# Editing a minibinder against a TonB C-terminal domain protein

The starting design is a helical minibinder of 91 residues, set against a TonB C-terminal domain-containing protein from an unclassified Sphingobium.

Target sequence: MMKSKAIALSLWCCIFAGTAQAQQSVMDDYPPQALRDGREGTTEFRLLISTLGGVDDCIITASSGHDDLDEATCNRLKRRARFTPAKDAQGTPIPDTYSGHFTWRIAR

Starting binder sequence: DLREMLDFEGKTPLKQVEVAYIVLIMQNNEEQRNEVKAEFRKLVESIRDTASDEEKEAVREYLEMLVRDFEDSPEDAYIVDHMREMLEVLA

Computed backbone of the complex, before any changes:
Amino acid sequence: MMKSKAIALSLWCCIFAGTAQAQQSVMDDYPPQALRDGREGTTEFRLLISTLGGVDDCIITASSGHDDLDEATCNRLKRRARFTPAKDAQGTPIPDTYSGHFTWRIAR
Amino acid sequence: DLREMLDFEGKTPLKQVEVAYIVLIMQNNEEQRNEVKAEFRKLVESIRDTASDEEKEAVREYLEMLVRDFEDSPEDAYIVDHMREMLEVLA
């Protein structure tokens, strides 16, 4: 009798384990077609930073060679990047830039 | 190496934390994120131990803003969880 109840609970736990796997997938946002095709590369970019510290624009300064990797780089930065505002000598917030690169490499 | 990406030299504590955050969101898998999280923690521990109260307050405000901006986004839970942990380290 206790084994029957444990079997039902076990099936429910397997469903939750499946959702944990899905959440782990969401943390890797490699563009799906680039991942399928084995495409890698480095996107170089410049961010235009607002007086409020957000990203106003993302400029590709050197392409990875793959449009989807470049677009994914800028989309991630525009969504997630947060900066403290740059200030002039009087303490007034001013626009700023941030330059960097992002390497898309498929894990072994 | 993370050493090139985590260029803290000559920066205020707040700018150092900002660099560490930008490097964190630029990682594309969990293993790489965990490496940056470890370096982020060492940085915050150093700031806790050596920075002025004004500098620590600026860092605290930045970390709190990150939590507020992402707390309702399940795909950004790794950001919120880490920044909450860093706020406890800084306290």

The structures and every effect on binding described here come from computation, not from experiment.

The binder's first helix lies along a target loop running from A81 to T84. Binder L14 and E18 meet target T84, Y21 hydrogen-bonds to the backbone of target R80, and I22, I25 and M26 cover a largely nonpolar patch that includes target A81, F83, Y98 and F102. Farther along the binder, D69, E75 and D76 form salt bridges with target R79, R80 and R82, while R33 pairs with target D28.

Each design is compared with the parent, the best design so far, which at first is the starting one.

## D69E

What does D69E do to affinity for the target? The prediction leaves it unchanged. In the binder's third helix, the longer glutamate keeps the salt bridge to target R82 and also rests against it. Either acid seems to serve, and the parent stays.

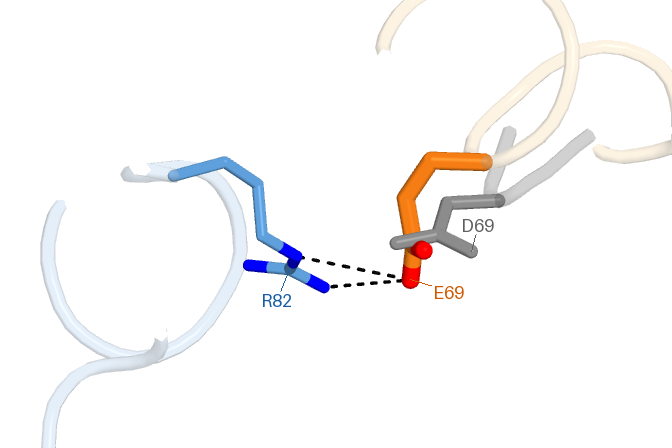
D69E beside target R82, with the old side chain gray, the new one orange and target residues blue, as in all the close-ups. Only one of the repeated predictions is pictured each time, with dashes for its possible hydrogen bonds; the text goes by what most predictions agree on, which may be fewer bonds.

## N28P

Does N28P do anything to binding? Yes, it is predicted to strengthen it. In the loop after the binder's first helix, asparagine only grazes target residues such as Y30, F102 and W104. Proline settles against target D29 with a backbone-to-backbone hydrogen bond. The pose shifts, and binder M26 gains contact with target T73 and R76, including a backbone hydrogen bond to R76.

Proline restricts the backbone, so it may hold this loop in a shape that seats its neighbours well. This design becomes the parent.

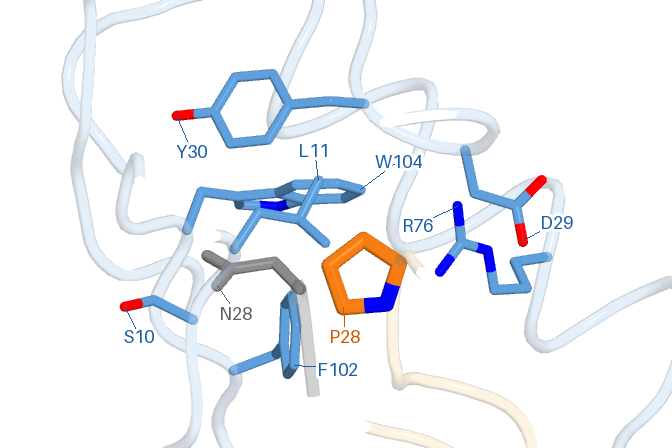
N28P among target residues including D29, Y30, R76, F102 and W104.

## R3L/E4F

Should we expect R3L/E4F to boost binding? No, expect no change. These positions near the binder's N-terminus make no steady target contact, whether charged or hydrophobic. Both edits are dropped.

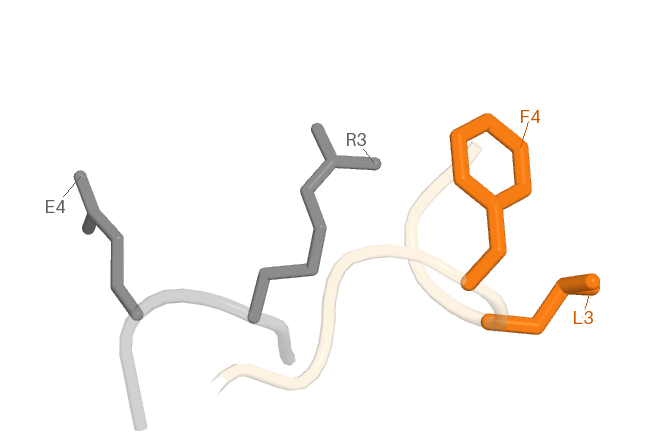
R3L/E4F, with the old binder laid onto the new pose and no target residue close enough to draw.

## L6I

What does L6I do to binding? Nothing notable; predicted binding holds steady. Neither isomer engages the target consistently from this early binder loop, and leucine stays.

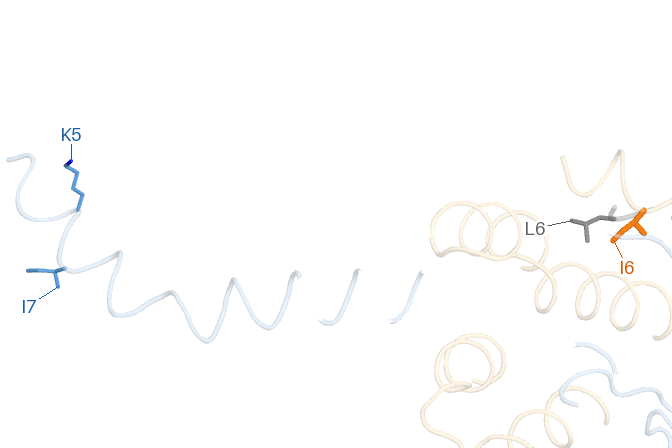
L6I with target K5 and I7.

## R3L/Q27W

How does R3L/Q27W affect affinity? It lowers it, by prediction. Binder position 3 still has no steady contact. In the loop after the first helix, Q27 brushes target D29, R76 and F102, whereas tryptophan lies against F102. The pose moves and binder M26 loses its packing against target R76.

The bulky ring may unsettle this loop. That is the likelier cause, since R3L was tolerated alongside E4F, but Q27W is not tested alone. Neither edit is kept.

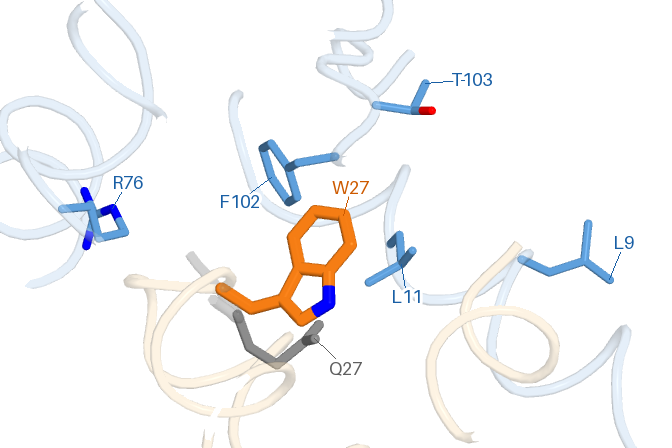
Q27W near target residues including R76, F102 and T103.

## D7E/D76E

Does D7E/D76E change binding at all? Not really, it is computed to be neutral. Binder position 7 has no steady contact either way. At loop position 76, glutamate preserves the salt bridges to target R79 and R80 and adds packing against R80, so charge appears to matter more than length. The pose shifts and binder R33 loses its bridge to target D28. The parent stays.

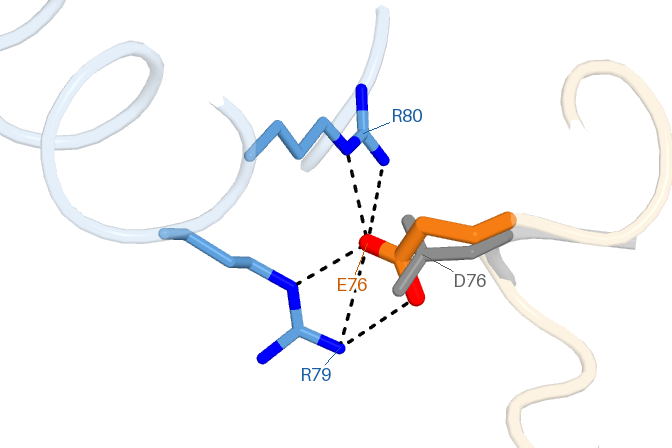
D76E with target R79 and R80.

## I22V/E75S

Is I22V/E75S likely to boost binding? No, no change is expected. In the binder's first helix, the smaller valine holds on to target F83 and Y98 but no longer reaches L77 and A81. In the binder's loop, S75 replaces a salt bridge to target R79 with a hydrogen bond. The pose adjusts and seems to absorb both changes, though neither is carried forward.

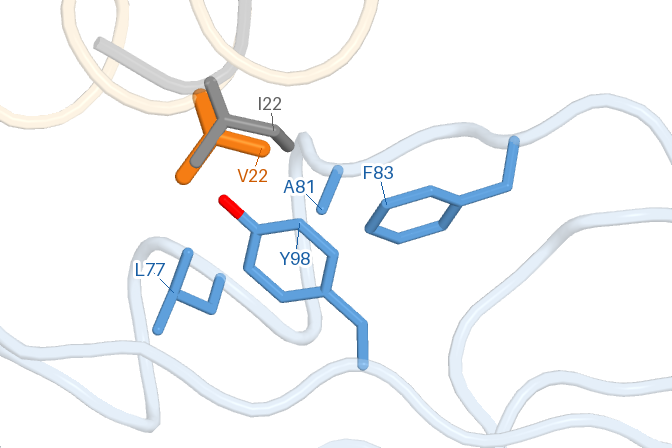
I22V with target L77, A81, F83 and Y98.

## L2F/Q16M

What does L2F/Q16M do to binding? Little, according to the prediction. Neither the binder's N-terminal position 2 nor position 16 in its first helix makes steady contact, before or after. The pose shifts and the bridge from binder R33 to target D28 goes, without evident cost. The parent is retained.

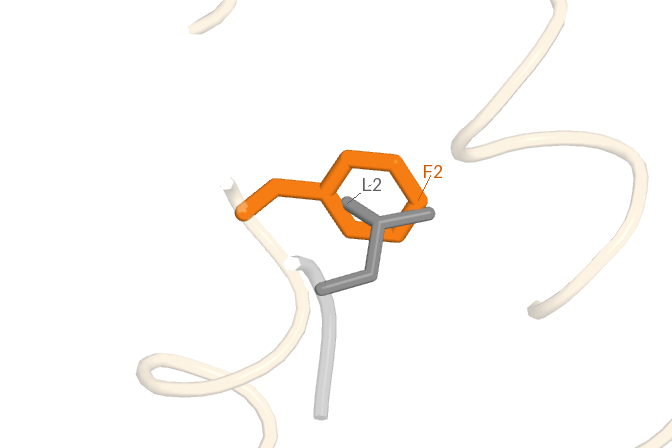
L2F, with the old binder laid onto the new pose and no target residue near enough to show.

## E30A

What happens to affinity with E30A? The modelled affinity stays put. This glutamate in the binder's second helix only skims target D28, and alanine makes no steady contact, so there is probably little to lose. E30 stays.

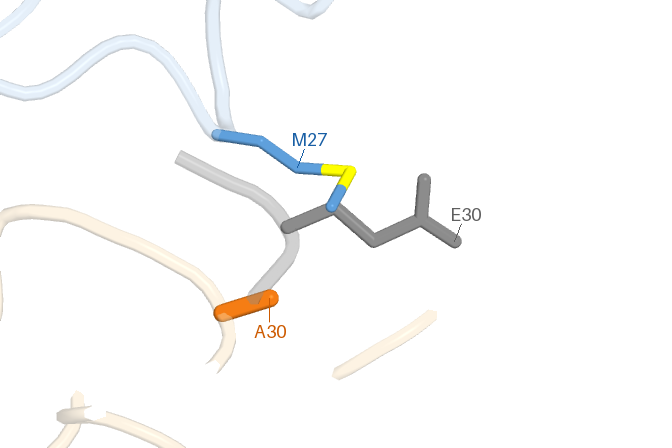
E30A near target M27.

## E18Q/A20I

Does E18Q/A20I do anything to binding? Yes, it strengthens predicted binding. Both positions are in the binder's first helix. Like glutamate, Q18 rests on target F83 and hydrogen-bonds to the backbone of T84, but it gives up the additional hydrogen bond to T84. Position 20 has no steady target contact as alanine or isoleucine. The pose shifts.

These contacts do not explain the gain. A neutral amide might be easier to bury beside F83, or isoleucine might alter the binder's own packing, but neither edit can be credited alone. Both join N28P in the new parent.

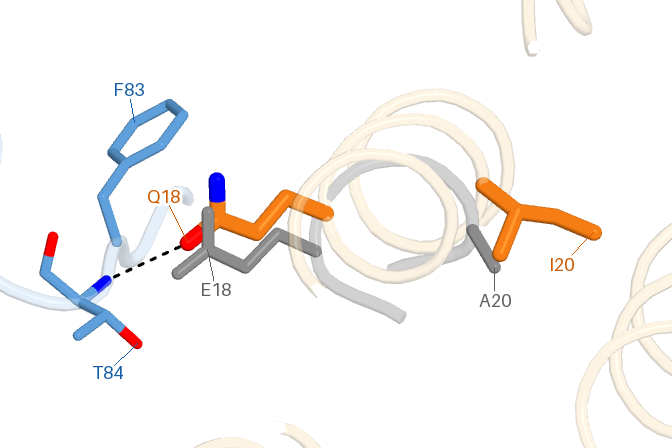
E18Q/A20I with target F83 and T84.

## D69E on the E18Q/A20I/N28P parent

Should we expect D69E to boost binding in this setting? No, expect no change. Binder E69 again keeps the salt bridge to target R82 and adds packing that brings no apparent benefit. Aspartate stays.

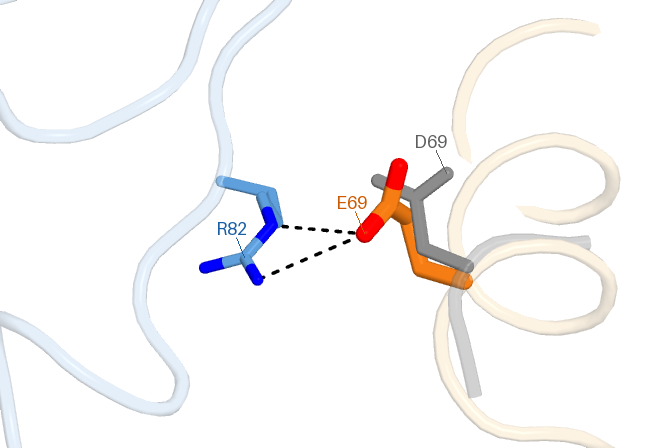
D69E next to target R82.

## I25Q

What does I25Q do to binding? It is predicted to weaken it. Late in the binder's first helix, isoleucine lies against target R80 and A81. Glutamine keeps R80 and shows a backbone hydrogen bond to target R76, but loses A81, while binder I22 loses target L77. A polar amide is probably a poor cover for alanine and the carbon stem of an arginine. The edit is dropped.

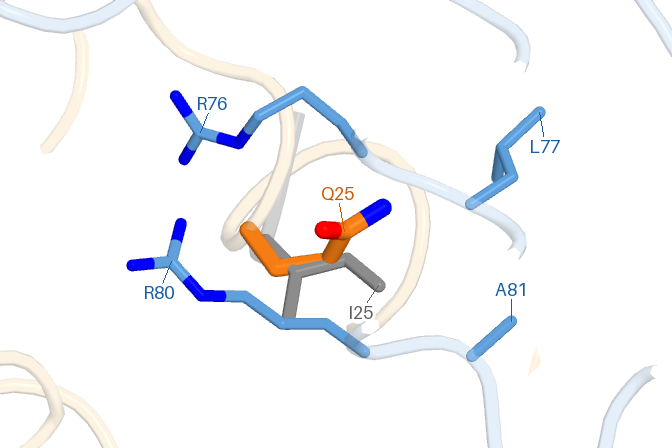
I25Q with target R76, L77, R80 and A81.

## R33A

Where does R33A take affinity? Down, in the prediction. In this parent, R33 in the binder's second helix forms a salt bridge with target D29. Alanine cannot, and touches target M27 instead. Binder Y78 picks up target V26 and M27, while I22 loses target L77. The new nonpolar contacts apparently do not make up for the lost charge pair, and arginine stays.

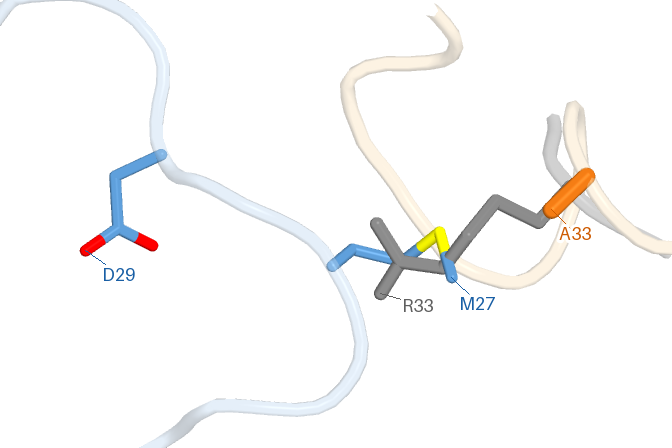
R33A with target M27 and D29.

## D53E

Does D53E affect binding at all? Not really, it is predicted to be neutral. Neither acid makes steady target contact from this position in the binder's third helix. The parent stays.

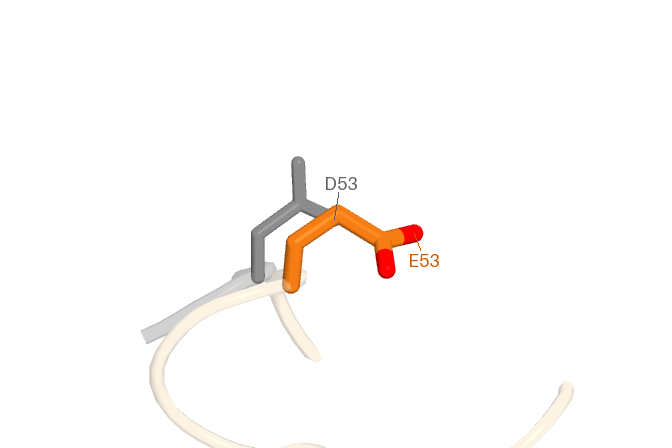
D53E, with no target residue close enough to draw.

## K15Q/I22V

Should K15Q/I22V give binding a boost? No, expect about the same. Position 15 in the binder's first helix has no steady contact either way. V22 again keeps target F83 and Y98 while losing L77 and A81, and binder Q27 loses its backbone hydrogen bond to target R76. These losses seem tolerable, but neither edit is adopted.

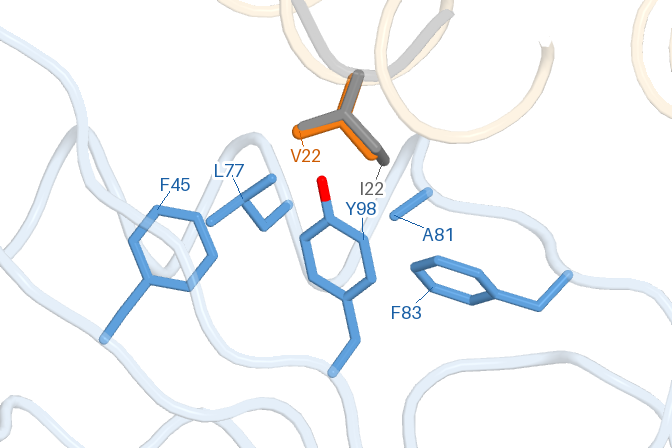
I22V among target F45, L77, A81, F83 and Y98.

## K15Q/D69E

What does K15Q/D69E do to binding? Nothing notable; computed binding holds steady. Binder position 15 remains unengaged, and E69 once more pairs with and leans on target R82. The parent is unchanged.

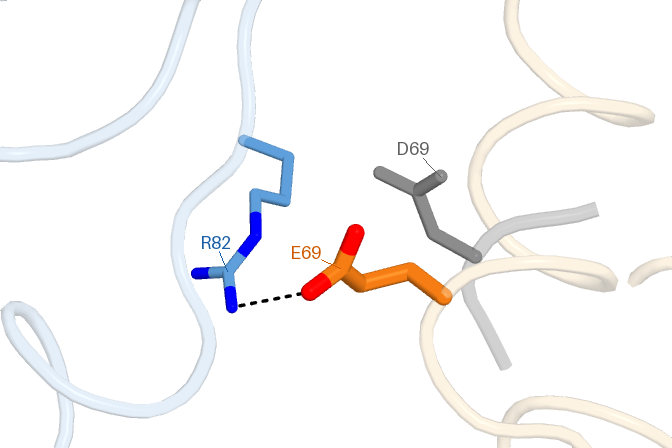
D69E alongside target R82.

## I22V/D72G

How does affinity respond to I22V/D72G? It is predicted to stay level. Binder loop position 72 has no steady contact as aspartate or glycine. V22 again retains only target F83 and Y98, which suggests that these aromatic rings are the position's more important partners. Both edits are set aside.

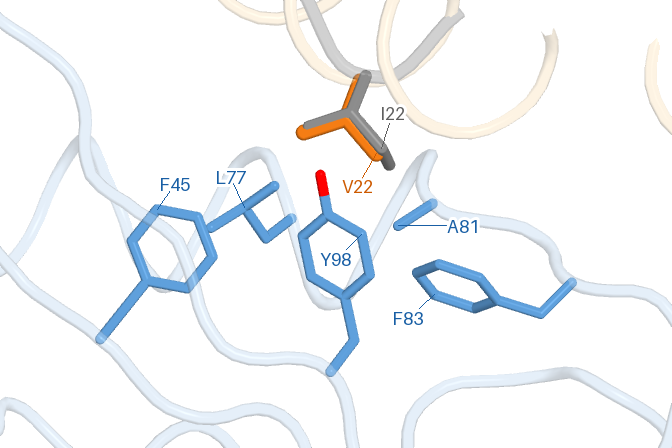
I22V facing target F45, L77, A81, F83 and Y98.

## P28K

Does P28K do anything to binding? Yes, it sharply weakens predicted binding. Binder P28 nestles against target D29 and Y30, whereas lysine lies against target F102 and W104. Binder I22 also loses target L77.

Lysine, like the original asparagine, lacks proline's backbone constraint, and both fare worse. The loop's shape and its fit against target D29 probably count for more than reaching F102 and W104. Proline stays.

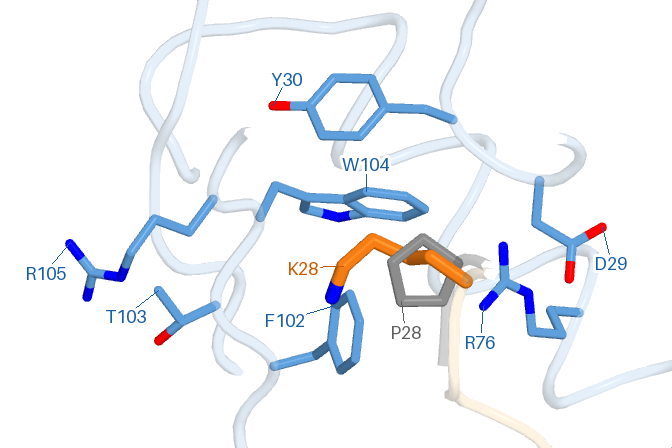
P28K among target residues including D29, Y30, F102 and W104.

## I25T

Should we expect I25T to boost binding? No, expect a steep decline. Threonine is branched like isoleucine but smaller and polar. It keeps target R80 and loses A81. Binder Y21 gains packing on R80, while I22 loses target L77 and A81.

The I22V designs shed those same I22 contacts without a predicted penalty, so the cause more likely lies at position 25 itself. As with glutamine, a polar replacement fails to cover target A81. Isoleucine stays.

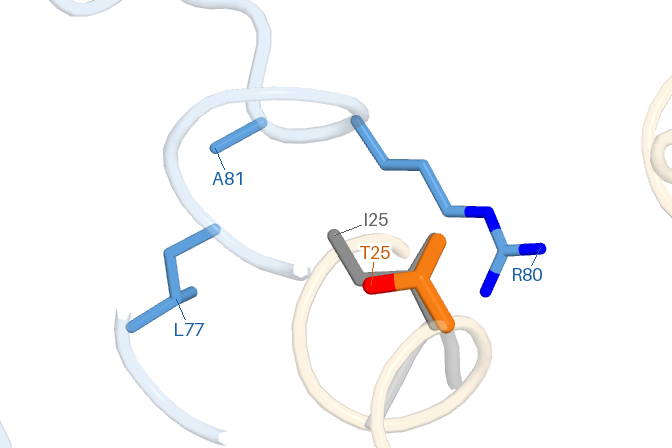
I25T with target L77, R80 and A81.

## What this target wants from a binder

The best design overall carries E18Q/A20I/N28P. It is predicted to bind far better than the starting design, and its modelled interface is a confident one.

Final binder sequence: DLREMLDFEGKTPLKQVQVIYIVLIMQPNEEQRNEVKAEFRKLVESIRDTASDEEKEAVREYLEMLVRDFEDSPEDAYIVDHMREMLEVLA

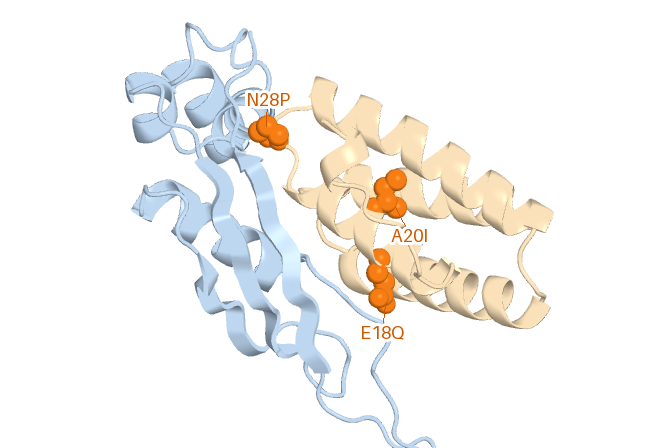
The final complex, with the target pale blue, the binder pale orange and the side chains that differ from the start as orange spheres.

The predictions favor a hydrophobic face on the binder's first helix. Isoleucine at 25 covers target R80 and A81. Position 22 meets target F83 and Y98, with valine tolerated in paired edits, and M26, never varied, spans target T73, R76, L77 and F102. Q18, by target F83 and T84, is favored as a pair with I20.

Just beyond that helix, the predictions favor proline at binder 28, against target D29 and Y30, and arginine at 33 to pair with target D29. Acids at binder 69, 75 and 76 complement target R82, R79 and R80. Aspartate or glutamate serves at 69 and 76, and serine is tolerated at 75 alongside I22V. Binder Y21, Y62, M65, L66 and F70 support the contact around target R80 and R82, though they are untested.

The edits to avoid, by prediction, are glutamine or threonine at binder 25, lysine at 28, alanine at 33 and probably tryptophan at 27. Edits confined to positions without steady target contact leave predicted binding about where it was.